User: The target is the DUF7320 domain-containing protein from Muldoonvirus.

Target sequence: MITDKSFTIEEFAQKSNQLIQEVVKRMNERNERVTIQVERTGFAQYDIIAQEQGFTYGVTISRQKDGRVTTNRFYGA

Starting antibody Fv, numbered sequentially along each chain: VH: QVQLQESGPGLVAPSQSLSITCTVSGFSLTKYAVNWVRQPPGKGLEWLGMILVNGTASYNSALKSRLSISKDNSKSQVFLKMNSLHTDDTARYYCARVSYRKKEYWGQGTTLTVSS VL: DIVLTQSPASLSASVGETVTITCRASGNINNNVAWYQQKQGKSPQLLVYYASRLLDGVPSRFSGSGSGTQYSLKINSLQPEDFGSYYCQHREKKTYTFGGGTKLEIK

The two are predicted to dock like this:
């Protein structure tokens, strides 16, 4: 997902909180037991990390140089 | 210390079946998935599949009809079985504890030669 | 299924040179790409995950970049220990795919 709007750093702080809550909610709704961790991975970047049956996956939320906000899924085990 | 070690038959005839055992130590199969990867001589890496904590497995789609991955948690062993072997299955076979962002642990690999 | 095409297949370079290895995907892989190093006779080692993130302990002369279908691994100021083979890998859900590899040899 990528937003059309360019966010300031301050606006990103609020936007990222909203997105984190939405992602965590969707992860919990999967009906599977998961461990969820949120980490700041850069100045304007967060990882929401899930572990499920020894498999790691999640979502990266980033503010781009042009101020647009992206979310991308990642996978690892 | 985390270790994985593969053991297998070394030499097998075509059309026969392969069975390779990965013995792990320093971690529990009830907490970590394990992957299988092979590498033909002088060629690249090929992912074969993984087994999850709950004992279900995911496979390389091109090989799925011939592969079976299982484990025995109490023996700390993961098993790779491959049926209907071809000479093209000649390779070094690795088991590994793969990670998204942390140190990975790979066995040294075991060589399988498929030859008449 | 996603196919990864690495180039070049082999490459000769001298200590101190900078090299770039590329990985092209048959479709958008959204930064879900890792880079592995394999030295002769050794098991593969993870260097880069999520296109551009270095695993802890990997020297900063390594860098990953790219987006969409085009990804690269750059090695600045080659050291003797950097020679070997390099593989990109795509991860999607519970399925992994390796690229064909790039052999980096000393000139």
């Amino acid at each position: 997902m990528i937003t059309d709007k360019s966010f300031t750093i301050e606006e990103f702080a609020q936007k990222s909180n909203q997105l984190i809550q939405e992602v965590v909610k969707r992860m919990n709704e999967r009906n599977e037991r998961v461990t969820i961790q949120v980490e700041r991975t850069g100045f304007a970047q967060y990882d929401i990390i899930a572990q499920e049956q020894g498999f790691t996956y999640g979502v990266t939320i980033s503010r781009q140089k042009d101020g647009r906000v992206t979310t991308n899924r990642f996978y690892g085990a | 210390q985390v270790q994985l070690q593969e053991s297998g038959p070394g030499l097998v005839a075509p059309s026969q079946s392969l069975s390779i055992t990965c013995t792990v130590s320093g971690f529990s199969l009830t907490k970590y998935a394990v992957n299988w990867v092979r590498q033909p001589p002088g060629k690249g890496l090929e992912w074969l599949g993984m087994i999850l904590v709950n004992g279900t497995a995911s496979y390389n789609s091109a090989l799925k009809s011939r592969l079976s991955i299982s484990k025995d948690n109490s023996k700390s062993q993961v098993f790779l079985k491959m049926n209907s072997l071809h000479t093209d299955d000649t390779a070094r076979y690795y088991c590994a504890r793969v990670s998204y962002r942390k140190k990975e642990y790979w066995g040294q690999g075991t060589t399988l030669t498929v030859s008449s | 299924d996603i196919v990864l095409t690495q180039s070049p297949a082999s490459l000769s370079a001298s200590v101190g040179e900078t090299v770039t290895i590329t990985c092209r995907a048959s479709g958008n892989i959204n930064n879900n790409v890792a880079w592995y190093q394999q030295k002769q006779g050794k098991s593969p080692q993870l260097l880069v995950y999520y296109a551009s993130r270095l695993l802890d302990g990997v020297p900063s002369r390594f860098s990953g970049s790219g987006s969409g279908t085009q990804y690269s691994l750059k090695i600045n100021s080659l050291q003797p220990e950097d020679f070997g083979s390099y593989y990109c890998q795509h991860r999607e859900k519970k399925t992994y795919t390796f690229g064909g590899g790039t052999k980096l040899e000393i000139k």

All structures and outcomes here are computed predictions, not measurements, and real binding may differ.

The first step mutates heavy Y to V at position 100 and light Y to R at position 96. Heavy Y100 rests against target T56, F74 and G76, while light Y96 contacts target F55 and A77 and hydrogen-bonds to the latter's backbone. How would engagement change?

Advisor: It is predicted to weaken greatly, so the baseline stays. No reliable bound arrangement emerges. Losing two aromatic rings may remove important packing, but their effects cannot be separated.

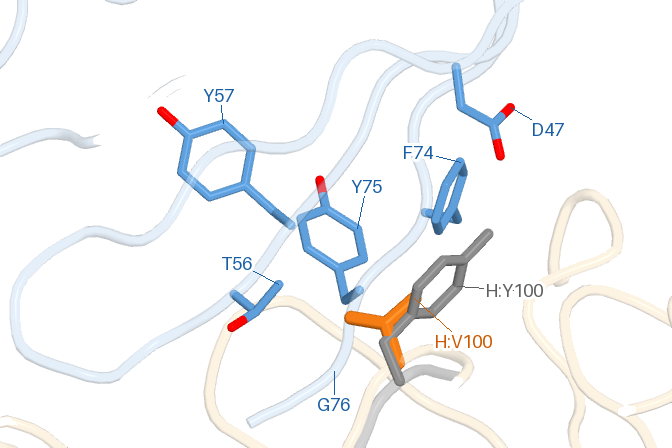
Heavy Y to V at position 100, with the old side chain gray, the new one orange, and target residues including T56, F74 and G76 blue. The close-ups each come from a single predicted structure, whose polar contacts are dashed; a bond that most other predictions lack is treated as absent in the text.

User: Light K94 lies against target F55. With light K to Y at position 94, is binding tightened or loosened?

Advisor: Tightened, according to the prediction, and this becomes the baseline. The tyrosine still meets F55 and adds a hydrogen bond to target E52, which also gains a salt bridge with light K93. A ring bearing a hydroxyl probably suits this pairing of aromatic and acidic neighbours.

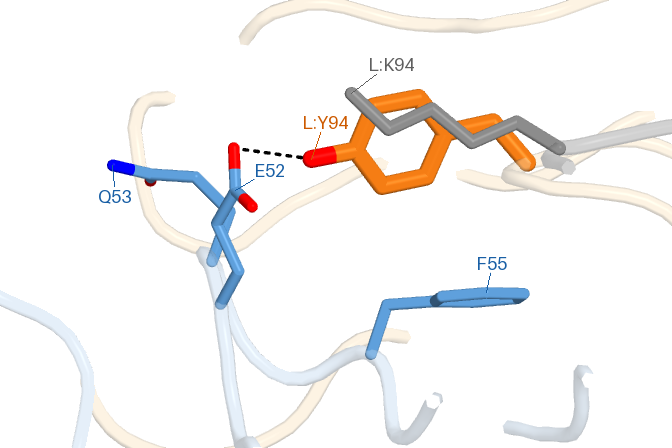
Light K to Y at position 94, beside target E52, Q53 and F55.

User: Imagine changing only light L to I at position 55, where the leucine has no lasting target contact. How would affinity compare?

Advisor: Predicted affinity is roughly unchanged, and the baseline keeps leucine. Isoleucine makes no stable contact either, which probably explains the indifference.

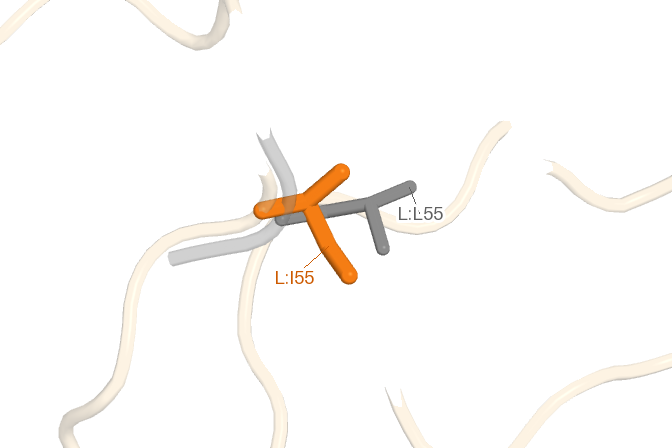
Light L to I at position 55, with no target residue near enough to show.

User: Take heavy M to A at position 50 with light E to D at position 92. The methionine contacts target F55, and the glutamate only grazes target F55 and Y75. Does this variant gain or lose affinity?

Advisor: It loses predicted affinity and is set aside. Heavy A50 still meets F55, joined by heavy A33 and L52, and light D92 grazes Y75. However, light N32 and R91 stop packing against Y75, and light K93 loses its salt bridge. The light chain's grip may suffer through either mutation.

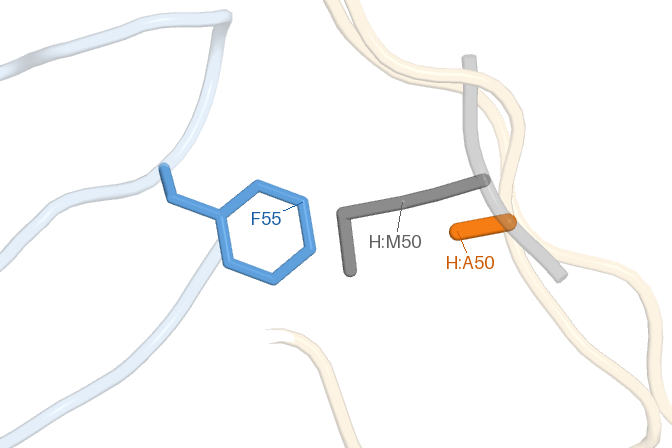
Heavy M to A at position 50, beside target F55.

User: This step combines heavy Y to I at position 32, light K to I at position 93 and light Y to L at position 96. Heavy Y32 brushes target G54, and light K93 pairs with target E52 while touching F55 and Y75. Light Y96 contacts target F55 and A77 and bonds to the G76 and A77 backbone. Which way does affinity shift?

Advisor: Steeply downward in the prediction, so the baseline holds. There is no dependable pose to inspect, but the new hydrophobic side chains cannot supply the salt bridge or hydrogen bonds, a plausible cost.

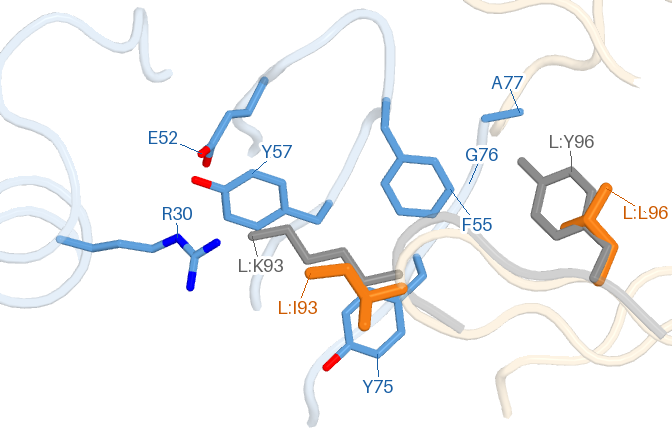
Light K to I at position 93 and Y to L at position 96, near target E52, F55, Y75 and A77.

User: Heavy L52 contacts target Q53, heavy V98 contacts target A77, and light Y96 holds target F55, G76 and A77. Is association disrupted by heavy L to E at position 52, heavy V to I at position 98 and light Y to S at position 96?

Advisor: Yes, severe disruption is predicted, and none is kept. No trustworthy complex forms. Serine may be too short to replace tyrosine, though the added charge or bulk on the heavy chain could also matter.

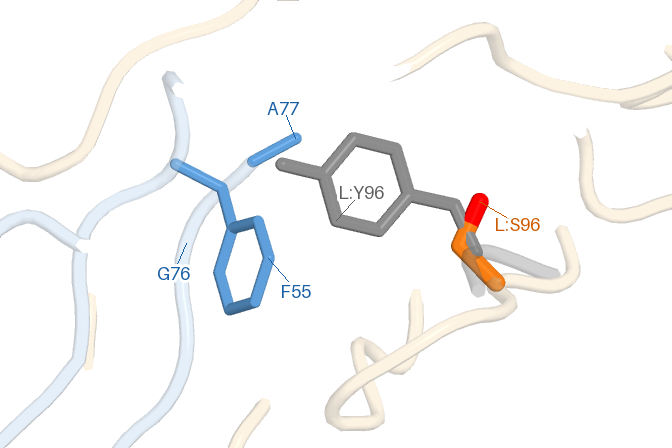
Light Y to S at position 96, near target F55, G76 and A77.

User: How would heavy Y to F at position 100 with light Y to K at position 96 change engagement? The heavy tyrosine touches target T56, F74 and G76, and the light one target F55, G76 and A77.

Advisor: Modelled engagement weakens, leaving the baseline in place. Phenylalanine preserves the packing, but lysine only skims G76 and A77, and light K93 and Y94 lose their bonds to target E52. That suggests the lysine is responsible, without isolating it.

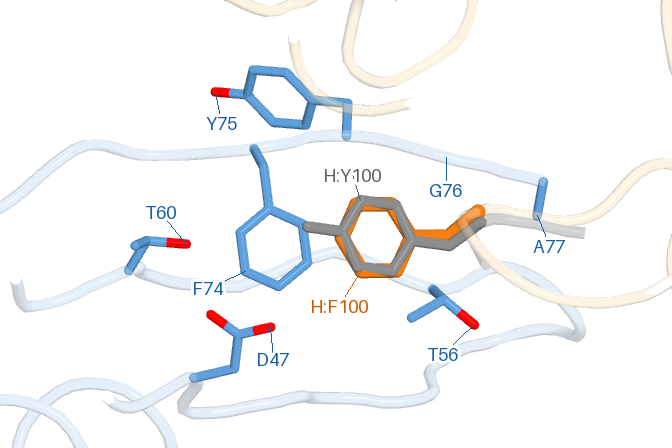
Heavy Y to F at position 100, against target T56, F74 and G76.

User: Heavy V98 rests on target A77, which heavy S99 scarcely reaches. With heavy V to A at position 98 and S to M at position 99, does binding tighten or loosen?

Advisor: It is expected to tighten, and both mutations join the baseline. Heavy A98 just brushes target G54, while heavy M99 covers target G76 and A77 and hydrogen-bonds through its backbone to target T56. The backbones of heavy K31 and A33 gain bonds to target Q51 and G54 respectively, although heavy Y100 loses its former packing. Redistributing bulk along this loop seems to reseat the heavy chain.

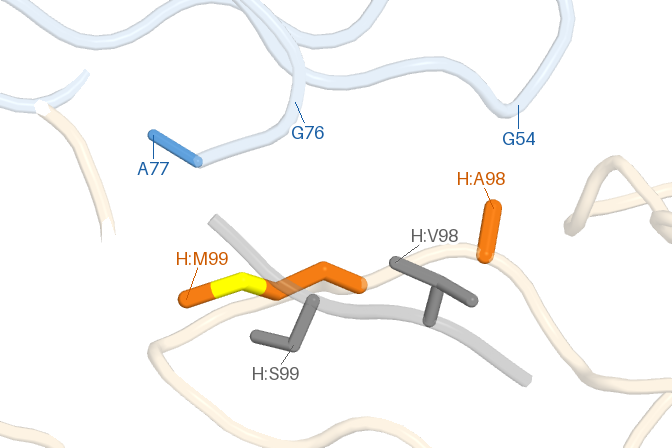
Heavy V to A at position 98 and S to M at position 99, near target G54, G76 and A77.

User: Imagine heavy N to H at position 54 with light Y to W at position 94. The asparagine touches target Q53 and bonds to it through its own backbone. The tyrosine bonds to target E52 and leans on F55. How would affinity compare?

Advisor: Computed affinity is lower than the baseline's, so neither is kept. Histidine adds a hydrogen bond to Q53, while tryptophan lies against E52 and F55 without the hydrogen bond. Losing the tyrosine hydroxyl may outweigh the gain.

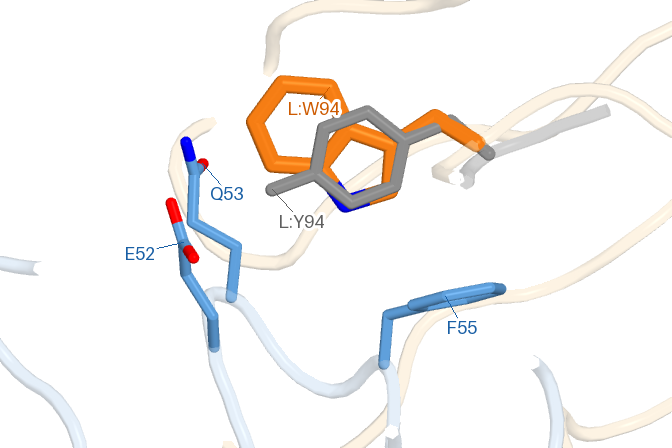
Light Y to W at position 94, beside target E52, Q53 and F55.

User: Consider heavy A to G at position 33, light V to L at position 33 and light K to G at position 93. Heavy A33 touches target G54 and shares a backbone hydrogen bond with it. Light V33 has no persistent contact, and light K93 pairs with target E52 and touches Y75. Is affinity gained or lost?

Advisor: A gain is predicted, and all three enter the baseline. Heavy G33 keeps the backbone bond, light L33 remains out of steady contact, and light G93 only grazes Y75, giving up the salt bridge. Elsewhere, heavy A98 and M99 gain packing against target F55 and T56 respectively, and heavy Y100 bonds to the target T35 backbone, while some light-chain contacts disappear. The glycines may let the loops settle better, but no single mutation can be credited.

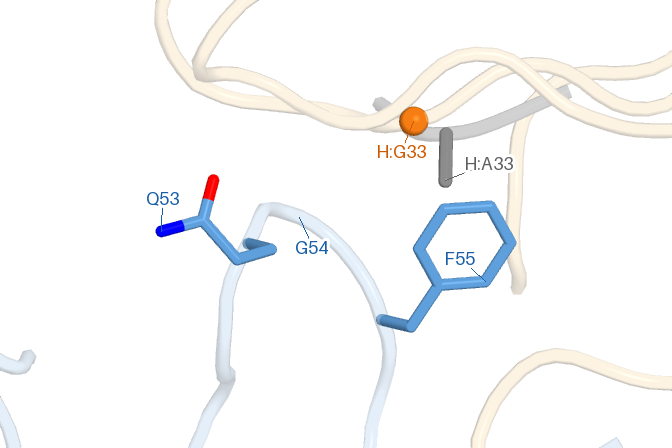
Heavy A to G at position 33, beside target Q53, G54 and F55.

User: Predict the affinity shift for heavy V to L at position 53, heavy Y to F at position 100 and light R to Y at position 91. Heavy V53 touches target Q53, backbone bonded to backbone. Heavy Y100 bonds to target T35 and covers I49, A50 and Q51. Light R91 bonds to the target backbone at T56 and G76 and touches Y75.

Advisor: Sharply downward, as modelled, so the baseline stands. Leucine keeps and extends its contacts, but phenylalanine meets T35 and Q51 without a hydrogen bond, and light Y91 merely rests against target F55 and Y75. Packing apparently fails to replace the lost bonds to the target's backbone.

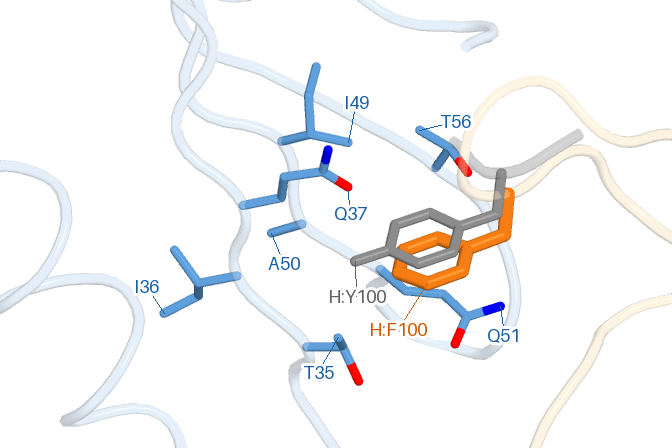
Heavy Y to F at position 100, near target T35, I49, A50 and Q51.

User: Light G93 hardly meets target Y75, while light Y96 contacts target F55 and A77 and bonds to the A77 backbone. Does light G to N at position 93 with Y to A at position 96 disrupt association?

Advisor: Yes, predicted association suffers badly, and both are dropped. Asparagine gains a hydrogen bond to Y75, but alanine holds no stable contact, and light R91 loses its bond to target T56. Removing the tyrosine is the likelier cause.

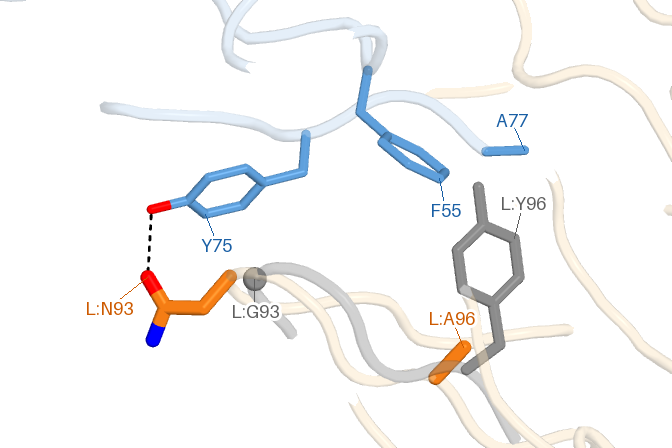
Light G to N at position 93 and Y to A at position 96, near target F55, Y75 and A77.

User: How would light G to P at position 93 alone change engagement, given that the glycine only brushes target Y75?

Advisor: It weakens predicted engagement, so glycine stays. Proline sits against Y75, but heavy M99 loses packing with target T56 and G76, and heavy Y100 loses its bond to target T35. A stiffer light loop may shift how both chains sit.

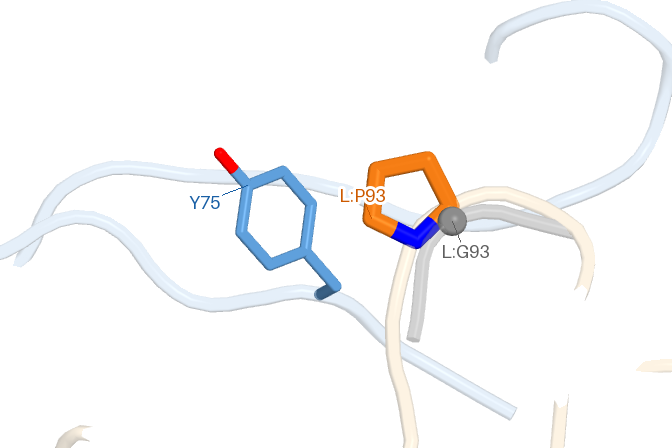
Light G to P at position 93, beside target Y75.

User: Heavy M99 contacts target T56 and G76, with a bond from its backbone to T56. Light N32 touches target Y75 and bonds to its backbone. With heavy M to H at position 99 and light N to W at position 32, is binding tightened or loosened?

Advisor: Greatly loosened, by the look of the prediction, and neither is kept. No convincing pose is available to explain it, though two rigid rings may crowd sites that accommodate slimmer side chains.

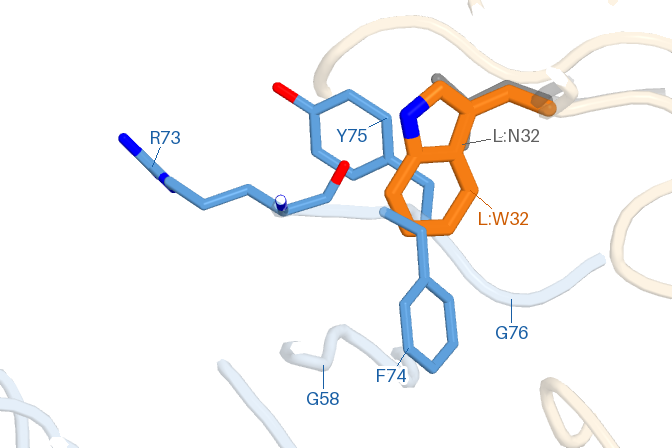
Light N to W at position 32, overlaid on the baseline's pose near target R73, F74 and Y75.

User: Imagine heavy R to S at position 101 with light R to P at position 53. Heavy R101 touches and hydrogen-bonds to target Q37. Light R53 bonds to target Q45 and T60 and forms a salt bridge with D47. How would affinity compare?

Advisor: Expected affinity is far lower, so the baseline remains. Serine scarcely reaches Q37, proline makes no lasting contact, and light Y50 comes away from T60. These polar sites probably favor arginine's reach and hydrogen bonding, and proline may also distort its loop.

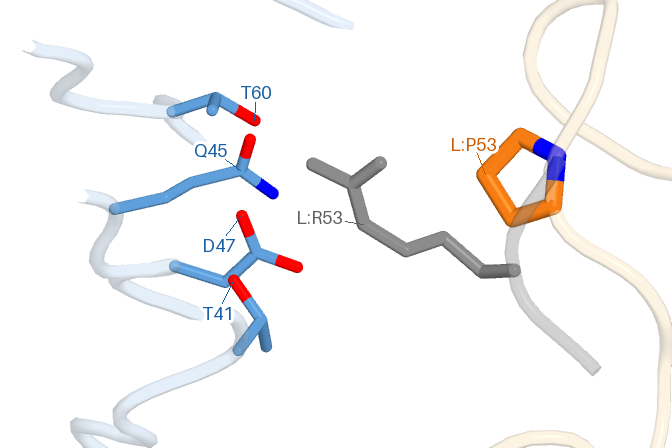
Light R to P at position 53, near target T41, Q45, D47 and T60.

User: Which design comes out best, and what does this target want from a binder?

Advisor: The best design is: VH: QVQLQESGPGLVAPSQSLSITCTVSGFSLTKYGVNWVRQPPGKGLEWLGMILVNGTASYNSALKSRLSISKDNSKSQVFLKMNSLHTDDTARYYCARAMYRKKEYWGQGTTLTVSS VL: DIVLTQSPASLSASVGETVTITCRASGNINNNLAWYQQKQGKSPQLLVYYASRLLDGVPSRFSGSGSGTQYSLKINSLQPEDFGSYYCQHREGYTYTFGGGTKLEIK

It carries heavy G33, A98 and M99 with light L33, G93 and Y94. It is predicted to bind far better than the start, with moderate confidence in the interface.

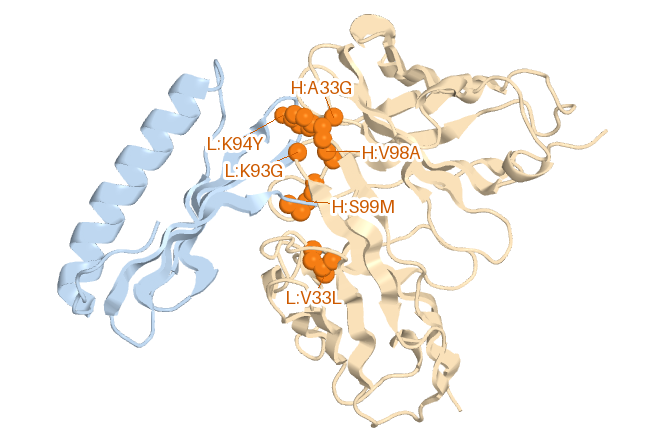
The final complex, with the target pale blue, the binder pale orange and side chains that differ from the start as orange spheres.

The predictions favor aromatic and hydrophobic packing around target F55, supplied by light Y94 and Y96 and heavy M50, L52 and A98. Tyrosine suits both light positions, apparently because it also hydrogen-bonds to target E52 or the A77 backbone. Only the gain from light Y94 is isolated by a single mutation.

Around that patch, they favor side chains that bond to the target's backbone, namely light N32, light R91 and heavy Y100. Long, basic residues serve the polar strands, with light R53 at target D47, heavy R101 at target Q37 and heavy K102 at target E39. Small residues at heavy 33, heavy 98 and light 93, with a flexible methionine at heavy 99, fare well in the combinations tried.

The predictions argue against replacing light Y96, since every variant doing so fares worse, though always alongside other mutations. They also disfavor proline at light 93 and, less separably, trading hydrogen bonds for packing alone, removing the contacting arginines, or placing bulky rings at light 32 and heavy 99 together.